A binder for a helical surface that mixes leucine, alanine and phenylalanine with glutamine, histidine and arginine has two jobs. It must shield the nonpolar side chains from water, and it must avoid burying polar groups without a partner. That was the problem posed by the PasA protein from Haliea, approached here with a helical minibinder of 91 residues.

Target sequence: MSSLRGQANHALYLGRILLQSWEQAQGAESLPAHLLAQAFGPAVRQHLLRAYGWFLLDLQKPAQLPAEPPACVAALPPTAPGKAQPAELTEFAQLEADGWLAPLLQEPGTETPRRSEGSLAATASGLPDRTELQSIADRLDAAFSRMGDLLDEC

Starting binder sequence: SDALELVIFLRENGNSPDAYSVLYDYMKNLDPEEFEETIREMEEDLEEEGDEEGLAFVRIMKFAAKNFSPEEFEAVMESFLEALREEEDSQ

Predicted structure:
Amino acid sequence: MSSLRGQANHALYLGRILLQSWEQAQGAESLPAHLLAQAFGPAVRQHLLRAYGWFLLDLQKPAQLPAEPPACVAALPPTAPGKAQPAELTEFAQLEADGWLAPLLQEPGTETPRRSEGSLAATASGLPDRTELQSIADRLDAAFSRMGDLLDEC
Amino acid sequence: SDALELVIFLRENGNSPDAYSVLYDYMKNLDPEEFEETIREMEEDLEEEGDEEGLAFVRIMKFAAKNFSPEEFEAVMESFLEALREEEDSQ
Repeated sequence: MSSLRGQANHALYLGRILLQSWEQAQGAESLPAHLLAQAFGPAVRQHLLRAYGWFLLDLQKPAQLPAEPPACVAALPPTAPGKAQPAELTEFAQLEADGWLAPLLQEPGTETPRRSEGSLAATASGLPDRTELQSIADRLDAAFSRMGDLLDEC
Repeated sequence: SDALELVIFLRENGNSPDAYSVLYDYMKNLDPEEFEETIREMEEDLEEEGDEEGLAFVRIMKFAAKNFSPEEFEAVMESFLEALREEEDSQ
């Protein structure tokens, strides 16, 4: 049996073991870096997206759960009548648009290359590189832990 | 070894997540000697055909089998396959 928090943590775990394997394969230098990025990047992204979606549902606690986790705050089911949406969802929506979640939500190869000063090496594939995905995973882990502590105190 | 048949199988199934699952299940049940022979021949055949996606999968499986315990190998490969299925379902 899994809770929403359990689903989020499980998806994060699946992404993190792939990141670990990717790091070890890259360090072994037995495979070209672009091949590793092609194989691992999409898989890690999918797990982190699902972890984030389950986390968003856990924050919102909707009356009816969707069959699949949402991809972003905008995709959440409607807030129950008479309930205010948690203020944290506004924060995460901003992080999606202009923060550390933005690279996670970007579709590979479907748009003009991303540009920012000093950060666009990964944009040739349209996916974040391993270091950026690792950073996103670490930030999700921190966010999951912070929210878990708050809920337990209530 | 059945390497060529496996490469053809991947091509005929469009490198789908289900095809990769069948490949993984087949390979994990081979003796270590047969595993190494089959994977080496698959690498050669996939390179010759220019199937970079199939080549990446096979090389990651080869790396994981060489460098991880059997339990870790399964965890990594199953997480990989899960992600591929989830990506397909969201399209």

Every structure and binding outcome here was a prediction, with no laboratory measurement behind it. Each mutant was made from the best design so far, called the parent, and compared with it. Mutations were always in the binder.

The first mutant combined Ile60 to Trp, Glu82 to Leu and Ala83 to Asp, and its predicted affinity turned out lower. The mutations put a bulky ring on helix 4 and shifted a negative charge one position along helix 5. Neither the starting design nor the mutant could be placed reliably on the target, so contacts offered no explanation. The starting design remained the parent.

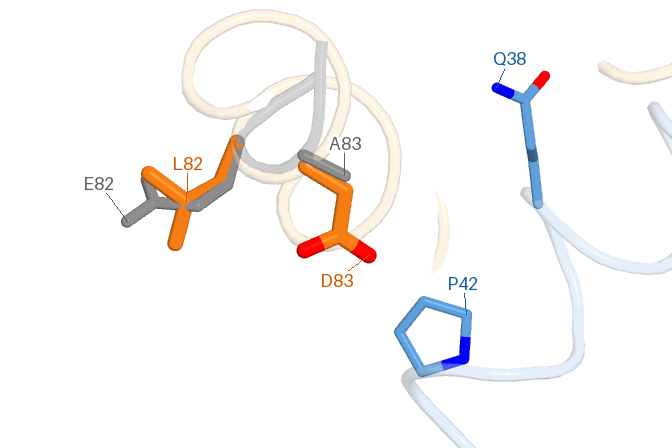
Ala83 to Asp and Glu82 to Leu near target Gln38 and Pro42, with the parent overlaid on the mutant's pose, old side chains in gray, new ones in orange and target residues in blue. Each close-up shows one of several predicted models, with close polar atoms joined by dashes; a bond that most other predictions lack is treated as absent in the text.

With Leu84 to Met and Glu86 to Val swapped in, the design ended up a far stronger predicted binder. It now had a well-defined position on the target. On helix 5, Val86 rested against target Gln46 and Arg50, while Met84 made no consistent contact. Glutamate might have seemed the natural neighbor for an arginine, but arginine and glutamine both have hydrocarbon stems that a valine can cover. That packing may have helped, although an indirect effect of Met84 could not be excluded. Both mutations were carried forward.

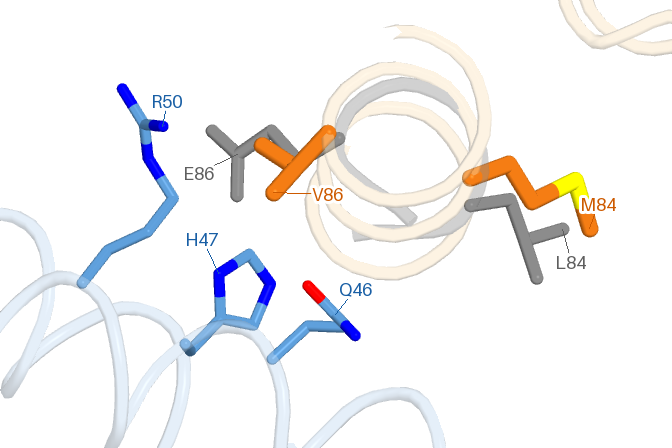
Glu86 to Val and Leu84 to Met, shown with target Gln46, His47 and Arg50.

Phe9 to Tyr, Phe63 to Tyr and Phe80 to Ile produced much looser predicted binding than the new parent. In the parent, Phe63 on helix 4 lay against target Ala25, Ala28 and Leu31, and Phe80 on helix 5 nestled among target Leu18, Ala39, Phe40 and Ala43. Phe9 on helix 1 had no lasting contact. The mutant lacked a reliable binding mode. A hydroxyl beside one nonpolar patch, or a shorter, branched side chain in the other, could have been responsible. The parent was kept.

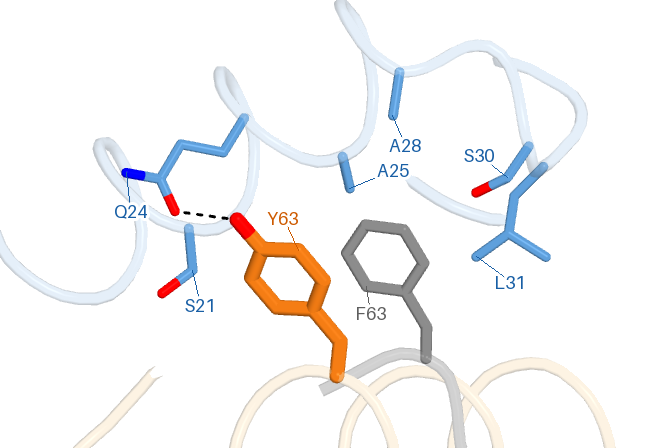
Phe63 to Tyr beside target Ser21, Gln24, Ala25, Ala28, Ser30 and Leu31.

The mutant with Phe63 to Ile and Ala83 to Val came out far behind the parent in the predictions and was set aside. It could not be positioned with confidence. Isoleucine kept position 63 nonpolar but gave up the broad face of the ring. On helix 5, Ala83 had fitted against target Ala43 and His47, where valine may have been too wide. Both new residues also branch close to the backbone, which helices generally disfavor.

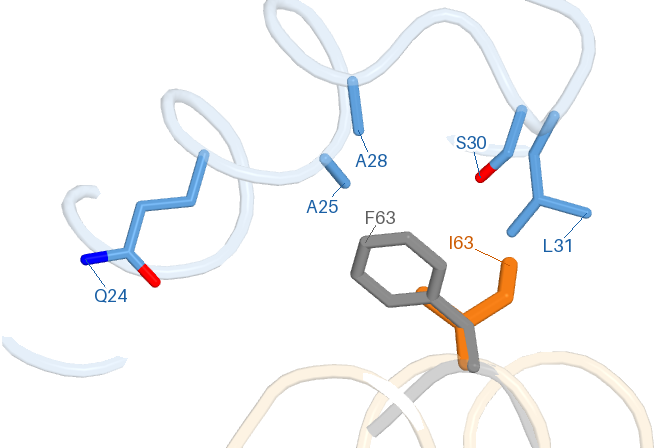
Phe63 to Ile, overlaid on the parent's pose, near target Gln24, Ala25, Ala28, Ser30 and Leu31.

For Ile60 to Phe, Ser79 to Leu and Phe80 to Tyr, the computed binding outlook was strongly negative, and the parent stayed. Ile60 had touched target Ala39 and Phe40. Ser79 on helix 5 had hydrogen-bonded to target His47 and the backbone of target Leu14, while lying against target Ile17 and Leu18. Leucine has no hydroxyl for such bonds, and the other mutations added bulk around the same nonpolar patch. These were plausible causes only, since the mutant gave no dependable complex to inspect.

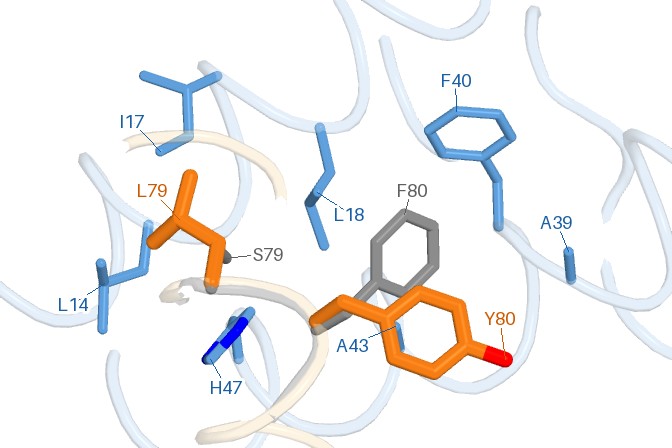
Ser79 to Leu and Phe80 to Tyr, overlaid on the parent's pose, among target Leu14, Ile17, Leu18, Ala39, Phe40, Ala43 and His47.

The mutant carrying Phe63 to Tyr, Phe80 to Leu and Glu87 to Asp was expected to bind far more weakly than the parent and was dropped. Its placement was also uncertain. Leucine may have filled the space of Phe80 poorly, and aspartate shortened the helix 5 side chain that had reached target Gln46. Tyr63 had now appeared in two large losses, but each time alongside a mutation of Phe80, so its own effect was unresolved.

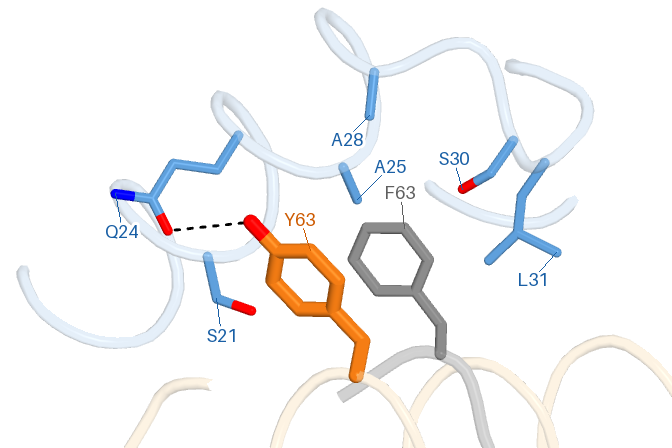
Phe63 to Tyr, with target residues including Ala25, Ala28 and Leu31.

Predicted affinity following Val76 to Met and Ser79 to Trp turned out much lower, leaving the parent in place. Val76 on helix 5 had leaned on target Ser21, and methionine lengthened that side chain. Tryptophan put the largest side chain of all where a serine had approached the target's backbone. Crowding was a reasonable inference, though no trustworthy complex emerged to confirm it.

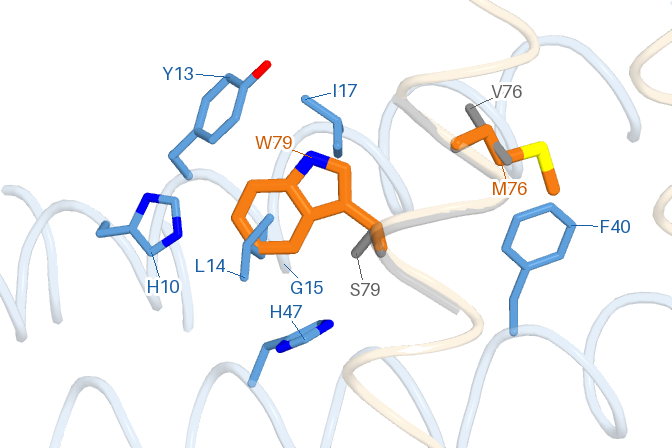
Ser79 to Trp and Val76 to Met, overlaid on the parent's pose, near target Tyr13, Leu14, Ile17, Phe40 and His47.

Swapping in Phe68 to Leu, Val76 to Ala and Ser79 to Asp left a far weaker predicted binder, which was discarded. It had no settled position on the target. Phe68, in a binder loop, had contacted target Ser21 and Gln24, so both it and Val76 were trimmed near the same serine. Aspartate is fairly small, but it is costly to bury and cannot donate a hydrogen bond as serine does. Position 79 therefore may have depended on the hydroxyl as well as on size.

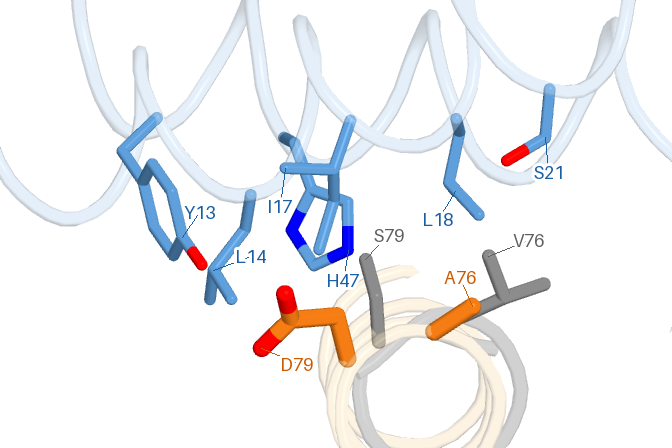
Ser79 to Asp and Val76 to Ala, overlaid on the parent's pose, with target Tyr13, Leu14, Ile17, Leu18, Ser21 and His47.

Phe63 to Trp together with Phe68 to Leu produced tighter predicted binding than the parent. Trp63 kept contact with target Ala25 and Leu31, gave up Ala28, and extended to target Ser21 and Gln24, which the smaller Leu68 now only grazed. The larger ring seemed to take over surface that Phe68 had covered, although neither mutation was tried alone. Leu68 had also been present in the preceding mutant, a reminder that a poor combination need not condemn each of its members. This mutant became the parent.

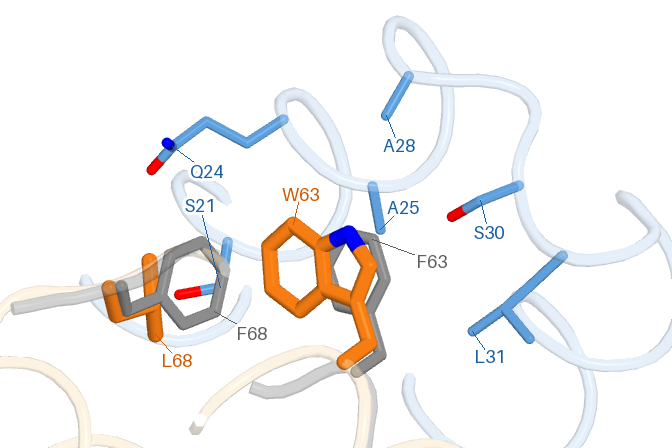
Phe63 to Trp and Phe68 to Leu beside target Ser21, Gln24, Ala25, Ala28, Ser30 and Leu31.

When Arg59 to Asn, Ala75 to Pro and Ala83 to Gly were modelled, the mutant came out far behind the parent and was not kept. On helix 4, Asn59 settled against target Leu31, which arginine had only brushed, and Pro75 stayed marginal near target Ile17. Gly83, however, kept only faint contact with target Ala43, Gln46 and His47. Elsewhere, binder Val76 lost target Ser21 and binder Phe80 lost target Ala43. Proline and glycine both destabilize helices, so the spreading losses suggested a disturbed helix 5.

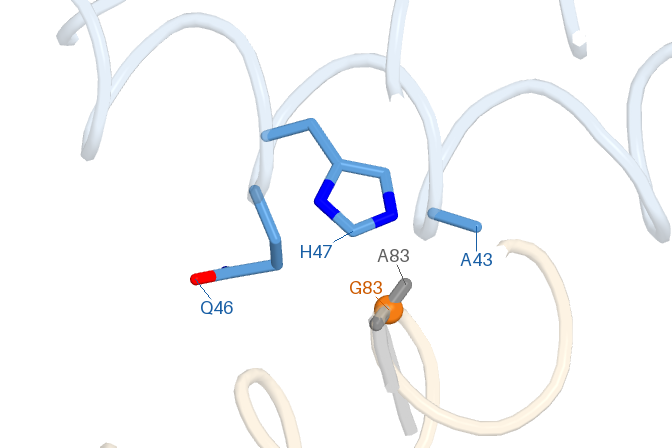
Ala83 to Gly opposite target Ala43, Gln46 and His47.

The predicted outlook for Ile60 to Val, Leu68 to Val and Glu82 to Phe was strongly negative, so the parent stood. Ile60 had been lying against target Leu35, Ala39 and Phe40, Glu82 had rested on target His47, and Leu68 had hardly engaged the target. Valine may have left the nonpolar patch underfilled at position 60, or a ring at 82 may have crowded the histidine. Without a credible bound structure, these explanations could not be separated.

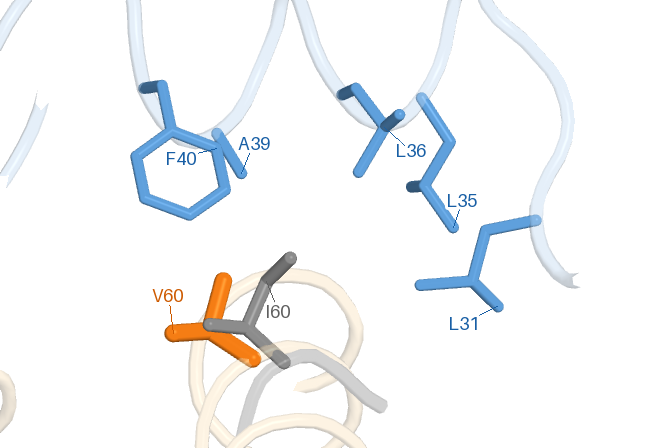
Ile60 to Val near target Leu31, Leu35, Leu36, Ala39 and Phe40.

The mutant with Phe9 to Glu, Glu87 to Gln and Asp89 to Ala was expected to bind more tightly than the parent. The contacts did not explain why. Gln87 touched target Gln46 just as glutamate had, and positions 9 and 89 had no persistent target contact before or after. Removing two negative charges from the acidic end of helix 5 might have steadied it. All three mutations passed into the new parent.

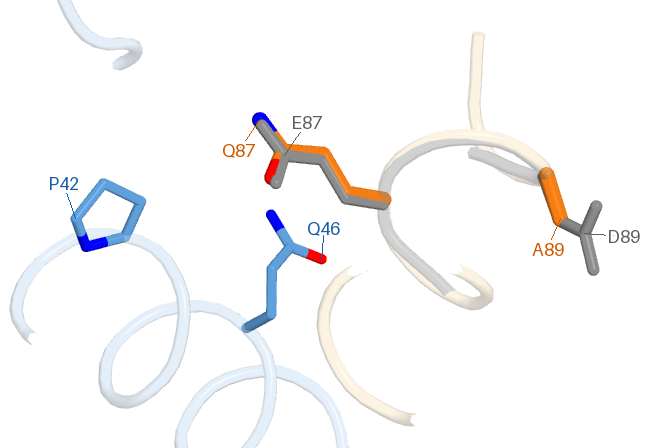
Glu87 to Gln and Asp89 to Ala, shown with target Pro42 and Gln46.

Computed affinity after Glu82 to Lys and Ala83 to Leu turned out far lower, and neither mutation was retained. Both original residues had contacted target His47, with Ala83 also against target Ala43, whereas the mutant had no convincing placement. Leucine may have pushed the helices apart, in keeping with the earlier loss involving Val83, but the charge reversal at 82 could also have contributed.

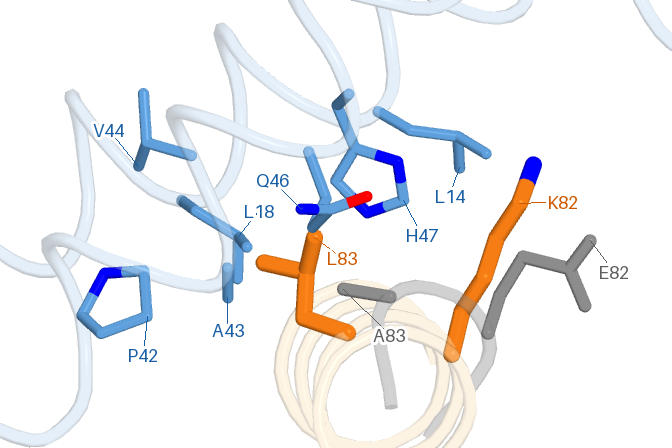
Ala83 to Leu and Glu82 to Lys, overlaid on the parent's pose, near target Pro42, Ala43, Val44, Gln46 and His47.

With Phe80 to Trp and Gln87 to Leu swapped in, the design ended up a much weaker predicted binder, and the parent was unchanged. Trp80 gained a hydrogen bond to the backbone of target Ala39 and still touched target Ala43, but it lost target Leu18 and Phe40. Leu87 kept the contact with target Gln46, and binder Arg59 picked up target Leu35. The new interactions apparently did not repay the lost nonpolar packing.

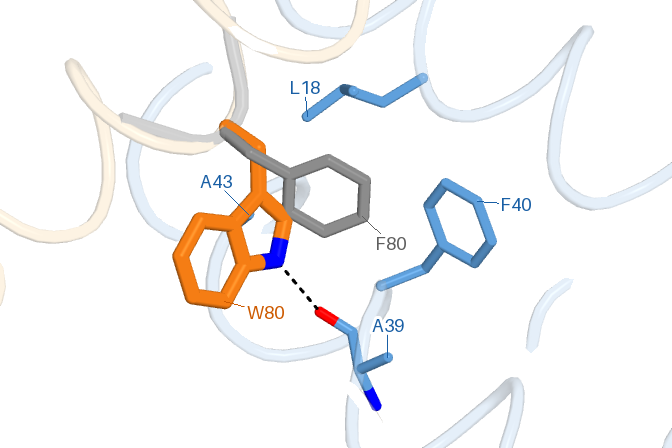
Phe80 to Trp among target Leu18, Ala39, Phe40 and Ala43.

Phe80 to Met with Gln87 to Leu produced predicted binding roughly equivalent to that of the parent, which was retained. Met80 held on to target Leu18 and Phe40 while releasing Ala39 and Ala43, and binder Leu87 and Arg59 behaved as in the preceding mutant. Because the two mutants differed only at position 80, the gap between them belonged to that residue. Flexible methionine probably reached nonpolar surface that tryptophan could not. The earlier losses involving Ile80 and Leu80, though confounded by other mutations, hinted that shape mattered as well as hydrophobicity.

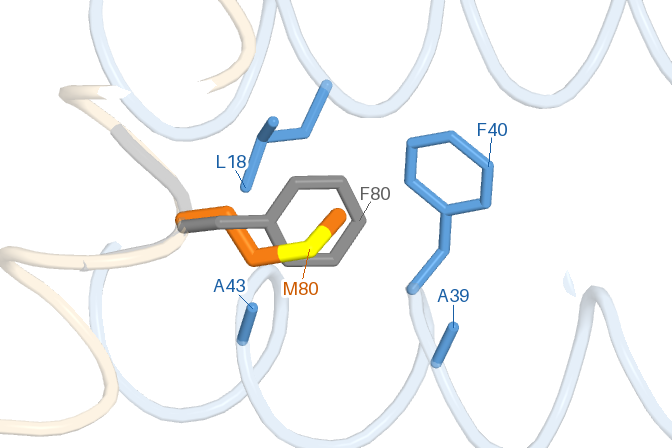
Phe80 to Met among target Leu18, Ala39, Phe40 and Ala43.

The best design overall was thus the twelfth mutant, with a confidently modelled interface and far better predicted binding than the start. It carried Phe9 to Glu, Phe63 to Trp, Phe68 to Leu, Leu84 to Met, Glu86 to Val, Glu87 to Gln and Asp89 to Ala.

Final binder sequence: SDALELVIELRENGNSPDAYSVLYDYMKNLDPEEFEETIREMEEDLEEEGDEEGLAFVRIMKWAAKNLSPEEFEAVMESFLEAMRVQEASQ

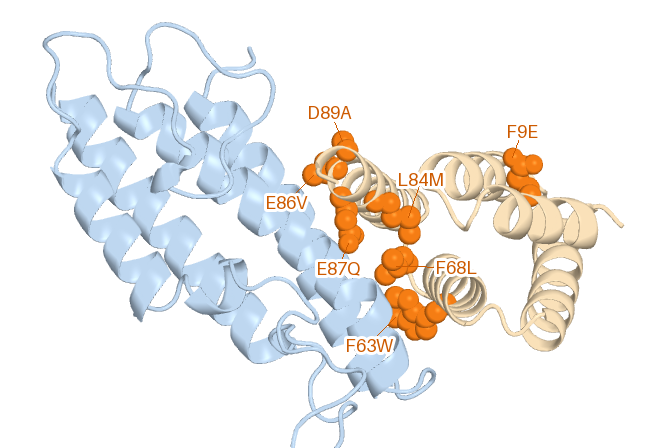
The whole final complex, with the target in pale blue, the binder in pale orange and side chains that differ from the start as orange spheres.

The predictions favored an interface carried by binder helices 4 and 5. On helix 4, that meant nonpolar Ala56 and Ile60 against target Leu35, with Ile60 also reaching target Phe40, and a broad aromatic ring at 63. In the final complex, Trp63 covered target Gln24, Ala25 and Leu31 and hydrogen-bonded to target Ser30. On helix 5, they favored Val76 against target Ser21, a small hydroxyl at 79 for target Leu14 and His47, phenylalanine or perhaps methionine at 80 for target Leu18 and Phe40, and alanine at 83 against target Ala43. Binder Glu82, Val86 and Gln87 lined the polar edge, against target His47, Arg50 and Gln46 respectively.

The clearest thing to avoid was tryptophan at 80. The predictions also disfavored combinations that put bulk or charge at 79, replaced Ala83, resized Ile60, placed tyrosine or isoleucine at 63, or introduced proline and glycine into helix 5, although none of those mutations was judged on its own.